# Fitting an antibody to the basic face of a HicA toxin

How does an antibody grip a surface crowded with positive charge? That was the problem posed by this bacterial HicA family toxin, from a type II toxin-antitoxin system. Its arginines and lysines offered salt bridges and hydrogen bonds, but they lay among tryptophan, valine and leucine side chains that are usually better covered by nonpolar partners.

The target sequence: MKAREFDSVVAKFRMETRHGRDLHAWLTYEGKVLVRTKRSGGRDDHPKDLVRSQLKLDEQQLHAAIRCTFGREDYLAHLRKKGII

The starting antibody Fv: VH: EVQLVESGPALVKPTQTLTLTCSFSGFSIITDIVQLSWIRQPPGKALEWLALIELNEDPDYITYSSSLKTRLTISKDTSKSQVVLTMTNMDPVDTATYYCARILFLAKVYSNYFDLWGRGTLVTVSS VL: QPVLTQPPSASGTPGQRVTISCSGSSSNIGRDAVSWYQQVPGTAPKLLIYGNNKRPSGVPDRFSGSKSATSASLAISGLQSEDEADYYCAAEDESDSDPFVFGGGTKLTVL

This is the structural model for those sequences.
Amino acid sequence: MKAREFDSVVAKFRMETRHGRDLHAWLTYEGKVLVRTKRSGGRDDHPKDLVRSQLKLDEQQLHAAIRCTFGREDYLAHLRKKGII
Amino acid sequence: EVQLVESGPALVKPTQTLTLTCSFSGFSIITDIVQLSWIRQPPGKALEWLALIELNEDPDYITYSSSLKTRLTISKDTSKSQVVLTMTNMDPVDTATYYCARILFLAKVYSNYFDLWGRGTLVTVSS
Amino acid sequence: QPVLTQPPSASGTPGQRVTISCSGSSSNIGRDAVSWYQQVPGTAPKLLIYGNNKRPSGVPDRFSGSKSATSASLAISGLQSEDEADYYCAAEDESDSDPFVFGGGTKLTVL
């Protein structure tokens, strides 16, 4: 996945970020960190399957988060269904 | 009670492959992000970080020490509550106590830290 | 060659306050939180301080941590004989290929 796609999903889910050598992102909900992911600083493709797994998403959900209307509330509902919340 | 227990051979000959197992218990990997790390300490020397693995679902999130990357493999079997480290081509300089440790994350100040350590297992590499 | 520099030894008498320094760089302590570990001889390390200055449950409040710029400090007030141990600082490093770096350790002797 491209760095821009990663950044779009992070913004759409309103994840917290920290820049360093990598861009780290995590989601806090009600005082608890639910998920963490990261990307390298380069523009090259990042490991999409690793990012998807860290976000607890299937391929269709990640595609919808990148390209469609799958947003933060859909993501929180998904995490509730998985028992993470 | 939360526990980490290292197991493996006490003695390894040079060039052999070391296999260490960390058995974990007493905490959930379903609701929390949990990572396990291997750290070693040569006798009378400082701690050296080796590798980490995330215990949550697949695929594995893994990072290795840059200087030892070609010799290390870490894997998990969450159904057995185990993490396994292999280290190839052992040398007498690899004689150390090997620790398994849990990593927790405090988001507010962006802190990853080793909150729980196993007792360690001494591995001696000798002819 | 440890990325984080600690004095190799420190000493004090019971009741005194001692400090142990940990000197790093802008790529580690300057960006990321410091943790401290106590290792009593012959035992495994134990978490003493995390998040620069936080104590886990069971660690007495006479242990405190602080951080300024690229350096951190562990302070032990009311020194006790049981505090005789090795102390290690640790942090993440953003410029090194390794995500975690340790200090070389400080051997604290209680006289």

Antibody residues carry HC or LC, for heavy or light chain, and all others belong to the target. Numbering runs sequentially along each chain. Every structure and binding effect here was computed, and none was measured. Each candidate was built on the best design so far, the baseline, and compared with it.

## HC Asn56 to Ser

HC Asn56, in CDR-H2, only grazed target Lys56. The substitution seemed to leave predicted complex formation about where it was. Serine grazed the same lysine, and a backbone hydrogen bond between HC Asp58 and Ser53 disappeared. So marginal a contact probably gave little reason to prefer either small polar residue.

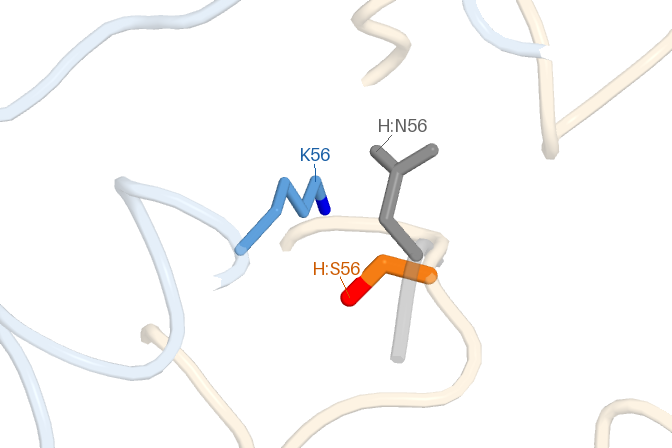
HC Asn56 to Ser beside target Lys56, with the old side chain gray, the new one orange and target residues blue. These views use one predicted model apiece and draw its polar contacts as dashes; some don't hold up in repeat predictions, and the text doesn't count them.

## HC Lys108 to Gly

HC Lys108, in CDR-H3, had no stable contact with the target. The candidate was predicted to underperform the baseline by a wide margin, and no reliable binding pose emerged. Lost contacts could not explain that, though glycine may have loosened a loop whose other residues packed against Trp26.

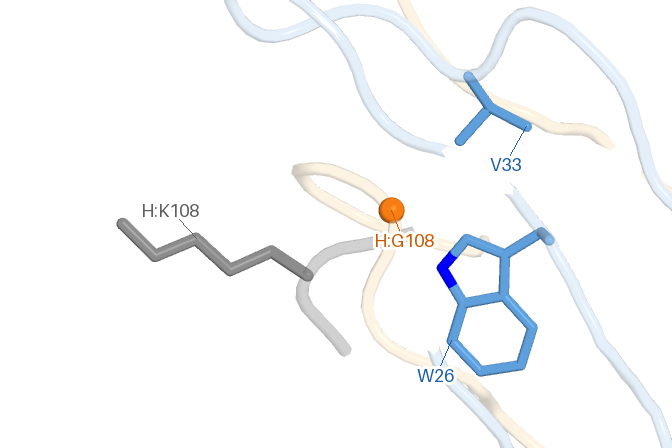
HC Lys108 to Gly, with target Trp26 and Val33.

## HC Ser28 to Asn, LC Asp32 to Asn and LC Asp98 to Asn

LC Asp32, in CDR-L1, formed a salt bridge with Arg18, while the other two made no lasting contact. Together, the substitutions were predicted to be beneficial for binding, and this became the baseline.

LC Asn32 hydrogen-bonded to Arg18, LC Asn98 brushed Arg21, and HC Asn28 stayed clear. LC Ser97 gained a backbone hydrogen bond with Arg21, and LC Arg31 no longer crowded the like-charged Arg18. Easing that repulsion may have helped, but no single substitution could be credited.

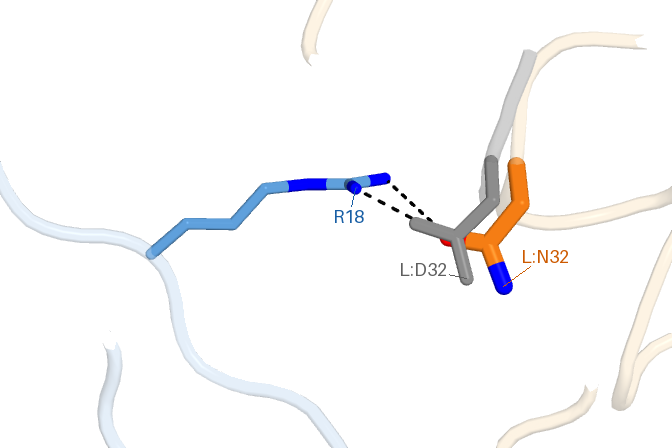
LC Asp32 to Asn beside target Arg18.

## HC Phe105 to Leu

HC Phe105, in CDR-H3, packed against Trp26, Val33 and Arg36. In predicted binding, leucine was a large step backward, and the model could not place the antibody with confidence. Hydrophobicity alone was apparently insufficient: a flat ring can lie against tryptophan and arginine as a branched chain cannot.

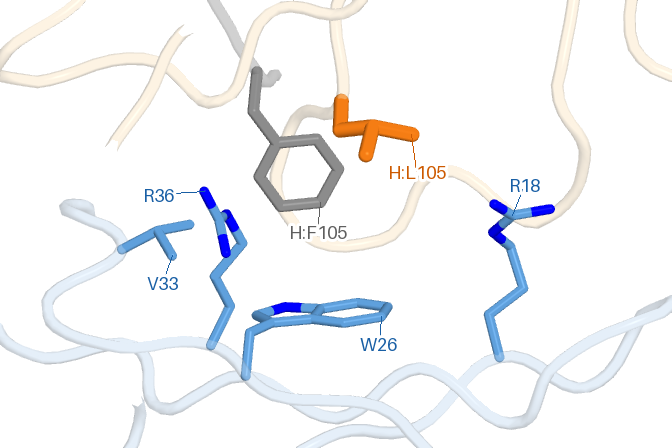
HC Phe105 to Leu among target Arg18, Trp26, Val33 and Arg36.

## LC Ser95 to Phe

LC Ser95, in CDR-L3, shared a backbone hydrogen bond with Arg21. Phenylalanine seemed to leave modelled complex formation essentially unaffected. It merely skimmed Arg21, and LC Ser97 also lost its bond, but LC Asp93 and LC Asp96 gained backbone bonds to that arginine. LC Arg31 approached Arg18 again. The loop appeared to trade one set of contacts for a comparable one, and the baseline stood.

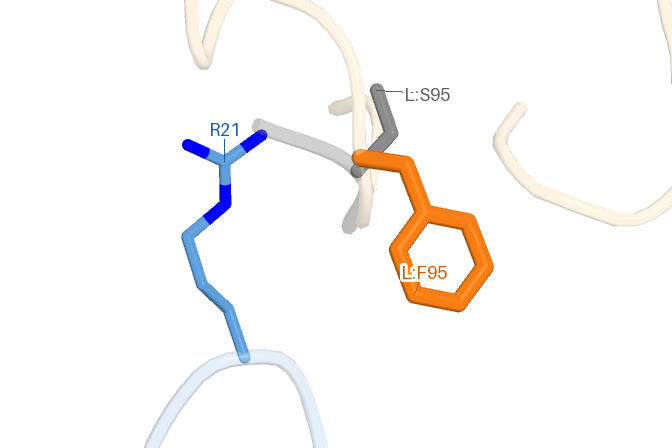
LC Ser95 to Phe beside target Arg21.

## HC Leu104 to Glu

HC Leu104, in CDR-H3, made no persistent target contact. The candidate was predicted to outperform the baseline by a large margin, and replaced it. Glutamate made no steady contact either, and LC Ser97 lost its bond to Arg21, so the contacts did not explain the gain. Longer-range attraction to the basic surface, or a better-shaped loop, might have been responsible.

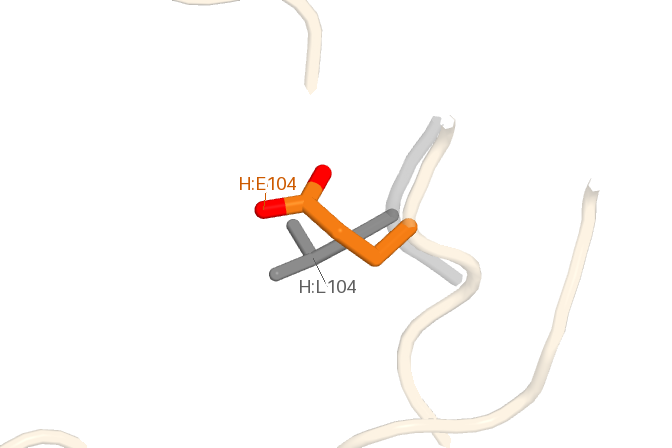
HC Leu104 to Glu, with no target residue near enough to draw.

## HC Tyr110 to Leu

HC Tyr110, in CDR-H3, packed against Arg18, His24 and Trp26 and hydrogen-bonded to His24. Leucine was predicted to be severely detrimental to binding, leaving no dependable pose. It lacked both the ring and the hydroxyl, and this partly aromatic, partly polar patch probably made use of both.

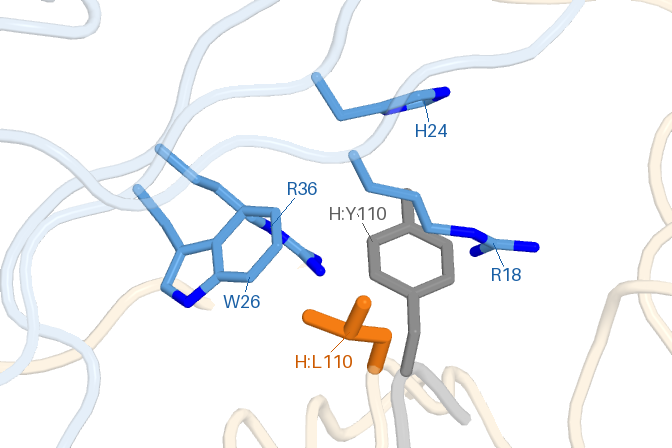
HC Tyr110 to Leu among target Arg18, His24, Trp26 and Arg36.

## HC Glu54 to His, HC Phe105 to Leu and LC Asp96 to Trp

HC Glu54, in CDR-H2, grazed Gln54, HC Phe105 lay against Trp26, Val33 and Arg36, and LC Asp96, in CDR-L3, formed a salt bridge with Arg21. For predicted binding, the set was a major retreat, with no trustworthy pose. HC Leu105 had done similar harm alone, so little could be learned about its companions.

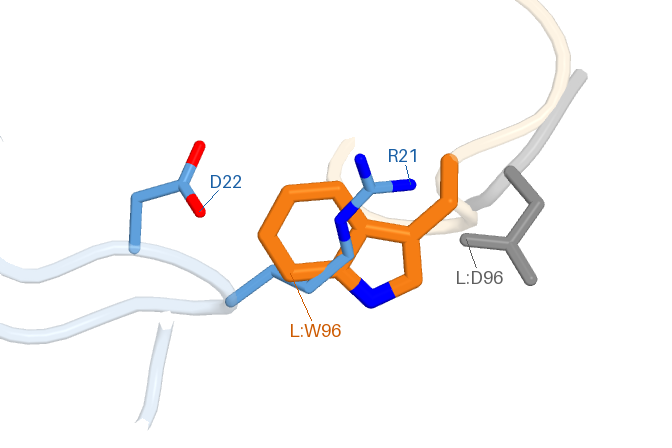
LC Asp96 to Trp, overlaid on the earlier design's pose, with target Arg21 and Asp22.

## HC Thr31 to Gln, HC Asn112 to Tyr and LC Asn32 to Asp

HC Thr31, in CDR-H1, had a backbone hydrogen bond with Lys32 and packed on Ile84. HC Asn112, in CDR-H3, hydrogen-bonded to Arg36, and LC Asn32 to Arg18. The set seemed to disfavor complex formation in the model.

HC Gln31 shifted to Gly83, packing there and bonding to its backbone, while HC Tyr112 leaned on Arg36 without the hydrogen bond. LC Asp32 regained its salt bridge, but LC Arg31 again crowded Arg18. Any of these changes could have cost something.

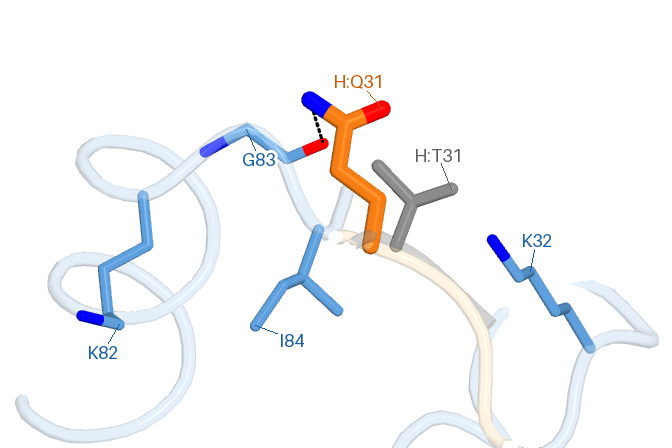
HC Thr31 to Gln near target Lys32, Lys82, Gly83 and Ile84.

## HC Asp60 to Asn, HC Tyr61 to Leu and LC Asp96 to Gln

In CDR-H2, HC Asp60 brushed Leu50 and HC Tyr61 packed against Lys38 and Leu50, while LC Asp96 paired with Arg21. The candidate's predicted standing was far below the baseline's, and its pose was uncertain. Losing a packing ring and two negative charges was plausibly costly, though their shares could not be separated.

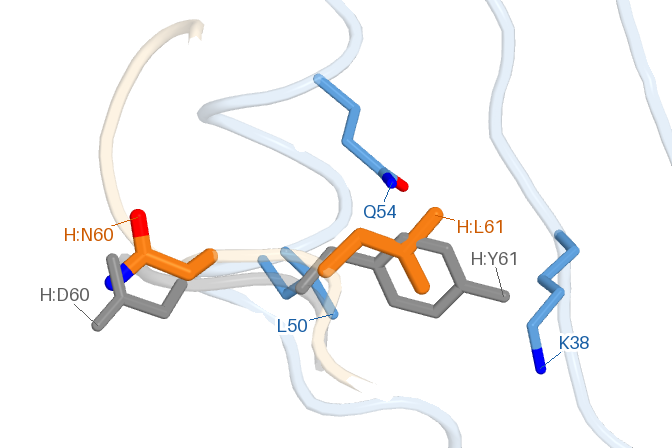
HC Tyr61 to Leu and HC Asp60 to Asn, overlaid on the earlier design's pose, with target Lys38, Leu50 and Gln54.

## HC Pro59 to Phe, HC Phe105 to Ile and LC Ser95 to Tyr

HC Pro59, in CDR-H2, rested on Asp49 and Leu50 of a target helix. HC Phe105 covered Trp26, Val33 and Arg36, and LC Ser95 had its backbone bond with Arg21. The trio was predicted to harm binding greatly, and no convincing complex formed. Losing the ring at HC position 105 was the leading suspect, although this candidate did not isolate it.

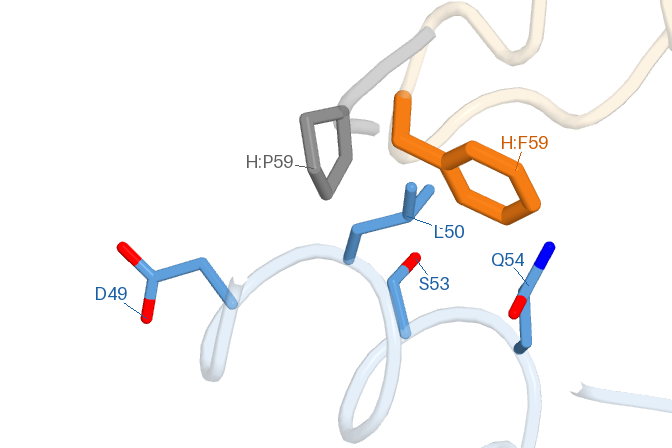
HC Pro59 to Phe beside target Asp49, Leu50, Ser53 and Gln54.

## HC Asp58 to Phe, HC Asn112 to Thr and LC Asp96 to Tyr

HC Asp58, in CDR-H2, had a backbone hydrogen bond with Ser53, HC Asn112 bonded to Arg36, and LC Asp96 paired with Arg21. In computed binding, this was a step back.

HC Phe58 kept the backbone bond, but HC Thr112 scarcely reached Arg36. LC Tyr96 held Arg21 by a backbone bond in place of the salt bridge, LC Ser95 lost its bond, and LC Arg31 neared Arg18. Weaker polar contacts with the arginines were a plausible collective cause.

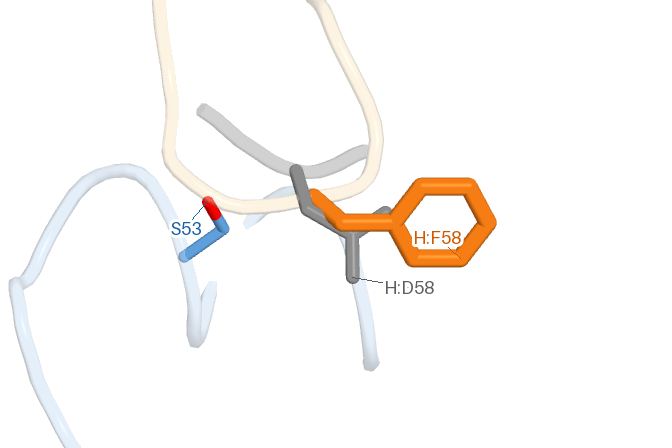
HC Asp58 to Phe beside target Ser53.

## HC Gln35 to Asp

HC Gln35, in CDR-H1, lightly touched Arg36. Aspartate seemed to disfavor predicted complex formation strongly. It did form a salt bridge with Arg36, and LC Glu94 gained packing on Gly20, but HC Asn112 lost its bond to Arg36 and HC Pro59 left Asp49 and Leu50. The new charge may have disturbed surrounding contacts worth more than the bridge.

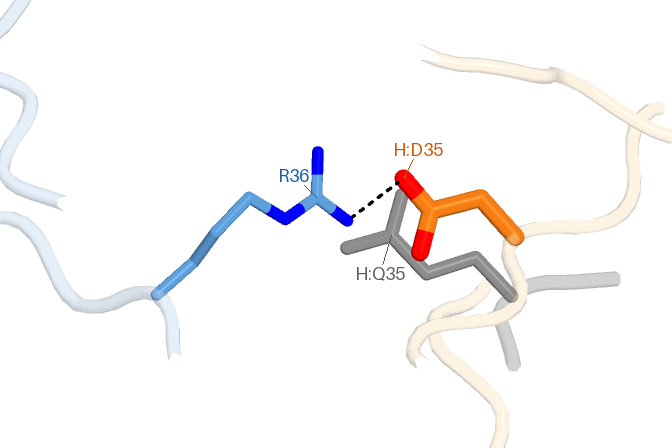
HC Gln35 to Asp beside target Arg36.

## HC Pro59 to Val

HC Pro59 packed on Asp49 and Leu50. Valine was predicted to outperform the baseline, and was carried forward. It kept both contacts and added packing and a backbone hydrogen bond with Ser53. Elsewhere, HC Ile29 gained a backbone bond with Lys56, HC Glu54 a hydrogen bond with Gln54, and HC Asp58 a salt bridge with Arg52. Replacing proline frees a backbone NH and relaxes a constraint, which may have let the loop settle along the helix.

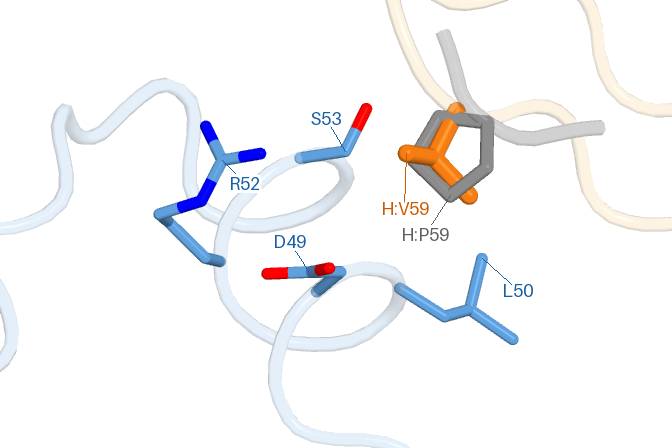
HC Pro59 to Val against target Asp49, Leu50, Arg52 and Ser53.

## HC Phe105 to Thr

HC Phe105 still spanned Trp26, Val33 and Arg36. Threonine was expected to be highly detrimental to binding. It packed only on Val33 and hydrogen-bonded to Arg36, which also engaged HC Gln35 and HC Glu54. Meanwhile, HC Ala107 lost Trp26, HC Tyr110 lost Arg18, and HC Ile29 lost Lys56. The new polar contacts apparently could not replace a ring that also supported neighboring packing.

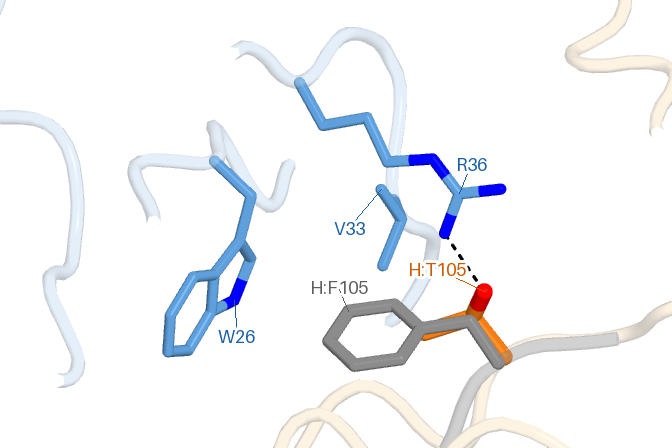
HC Phe105 to Thr among target Trp26, Val33 and Arg36.

## HC Gln35 to Asp, LC Arg31 to Ala and LC Asp96 to Glu

HC Gln35 grazed Arg36, LC Arg31 in CDR-L1 had a backbone hydrogen bond with Arg18, and LC Asp96 now only brushed Arg21. The set lost ground in predicted binding.

This time HC Asp35 formed no salt bridge. LC Ala31 kept the backbone bond, and LC Glu96 made one with Arg21. HC Glu54 paired with Lys38 and HC Asn56 packed on Ser53 and Gln54, but HC Asp32 lost its bridge to Lys32 and HC Tyr61 its hydrogen bond to Lys38. HC Asp35 may again have unsettled its surroundings, though it was not acting alone.

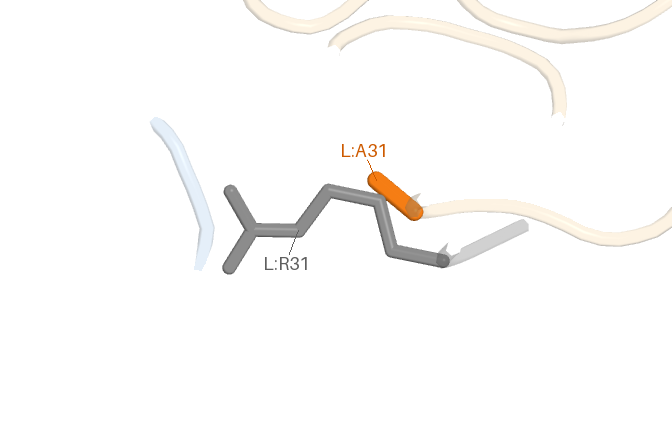
LC Arg31 to Ala, with no target residue near enough to draw.

## LC Glu94 to Ala

LC Glu94, in CDR-L3, hydrogen-bonded to Arg21 through its own backbone and also bonded to the arginine's backbone. Alanine seemed to leave predicted complex formation roughly unchanged, and the baseline stayed. One backbone bond survived, while HC Thr31 lost its packing on Ile84. The glutamate side chain probably contributed little.

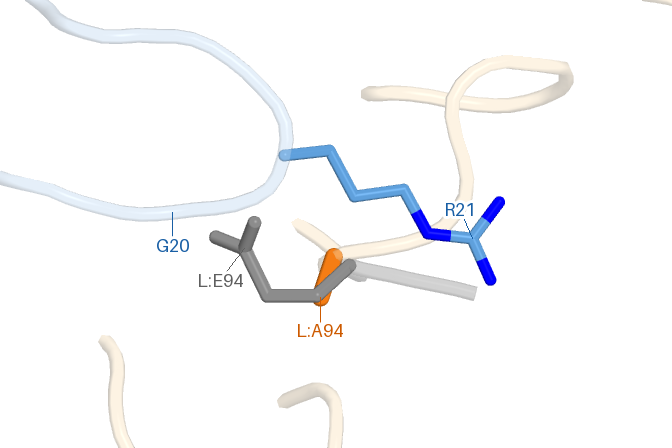
LC Glu94 to Ala beside target Gly20 and Arg21.

## What this target asked of a binder

The best design carried HC Ser28 to Asn, HC Pro59 to Val, HC Leu104 to Glu, LC Asp32 to Asn and LC Asp98 to Asn. It was predicted to bind far better than the start, with a confidently modelled interface.

Its sequence: VH: EVQLVESGPALVKPTQTLTLTCSFSGFNIITDIVQLSWIRQPPGKALEWLALIELNEDVDYITYSSSLKTRLTISKDTSKSQVVLTMTNMDPVDTATYYCARIEFLAKVYSNYFDLWGRGTLVTVSS VL: QPVLTQPPSASGTPGQRVTISCSGSSSNIGRNAVSWYQQVPGTAPKLLIYGNNKRPSGVPDRFSGSKSATSASLAISGLQSEDEADYYCAAEDESDSNPFVFGGGTKLTVL

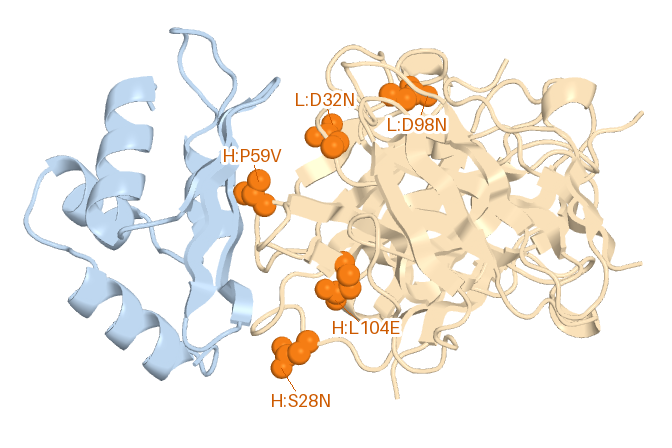
The final complex, with the target pale blue, the antibody pale orange and side chains that differ from the start as orange spheres.

The predictions favored an aromatic core on the target's strands: HC Phe105 against Trp26, Val33 and Arg36, and HC Tyr110 against Arg18, His24 and Trp26. HC Ile33 and HC Ala107 added nonpolar packing, and HC Asn112 a hydrogen bond to Arg36. Along the helix, they favored compact HC Val59 over proline, with HC Tyr61 covering Lys38 and Leu50.

Around that core, HC Asp32, HC Glu57 and HC Asp58 met Lys32, Lys82 and Arg52, and glutamate was preferred at HC position 104 without any steady contact. Neutral LC Asn32 sufficed at Arg18, and CDR-L3 held Arg21 largely through backbone bonds, tolerating single changes at LC positions 94 and 95.

The predictions argued against replacing the core rings with smaller side chains, against glycine at HC position 108, and against aspartate at HC position 35. Even on this basic surface, they favored a new salt bridge only where the surrounding packing survived.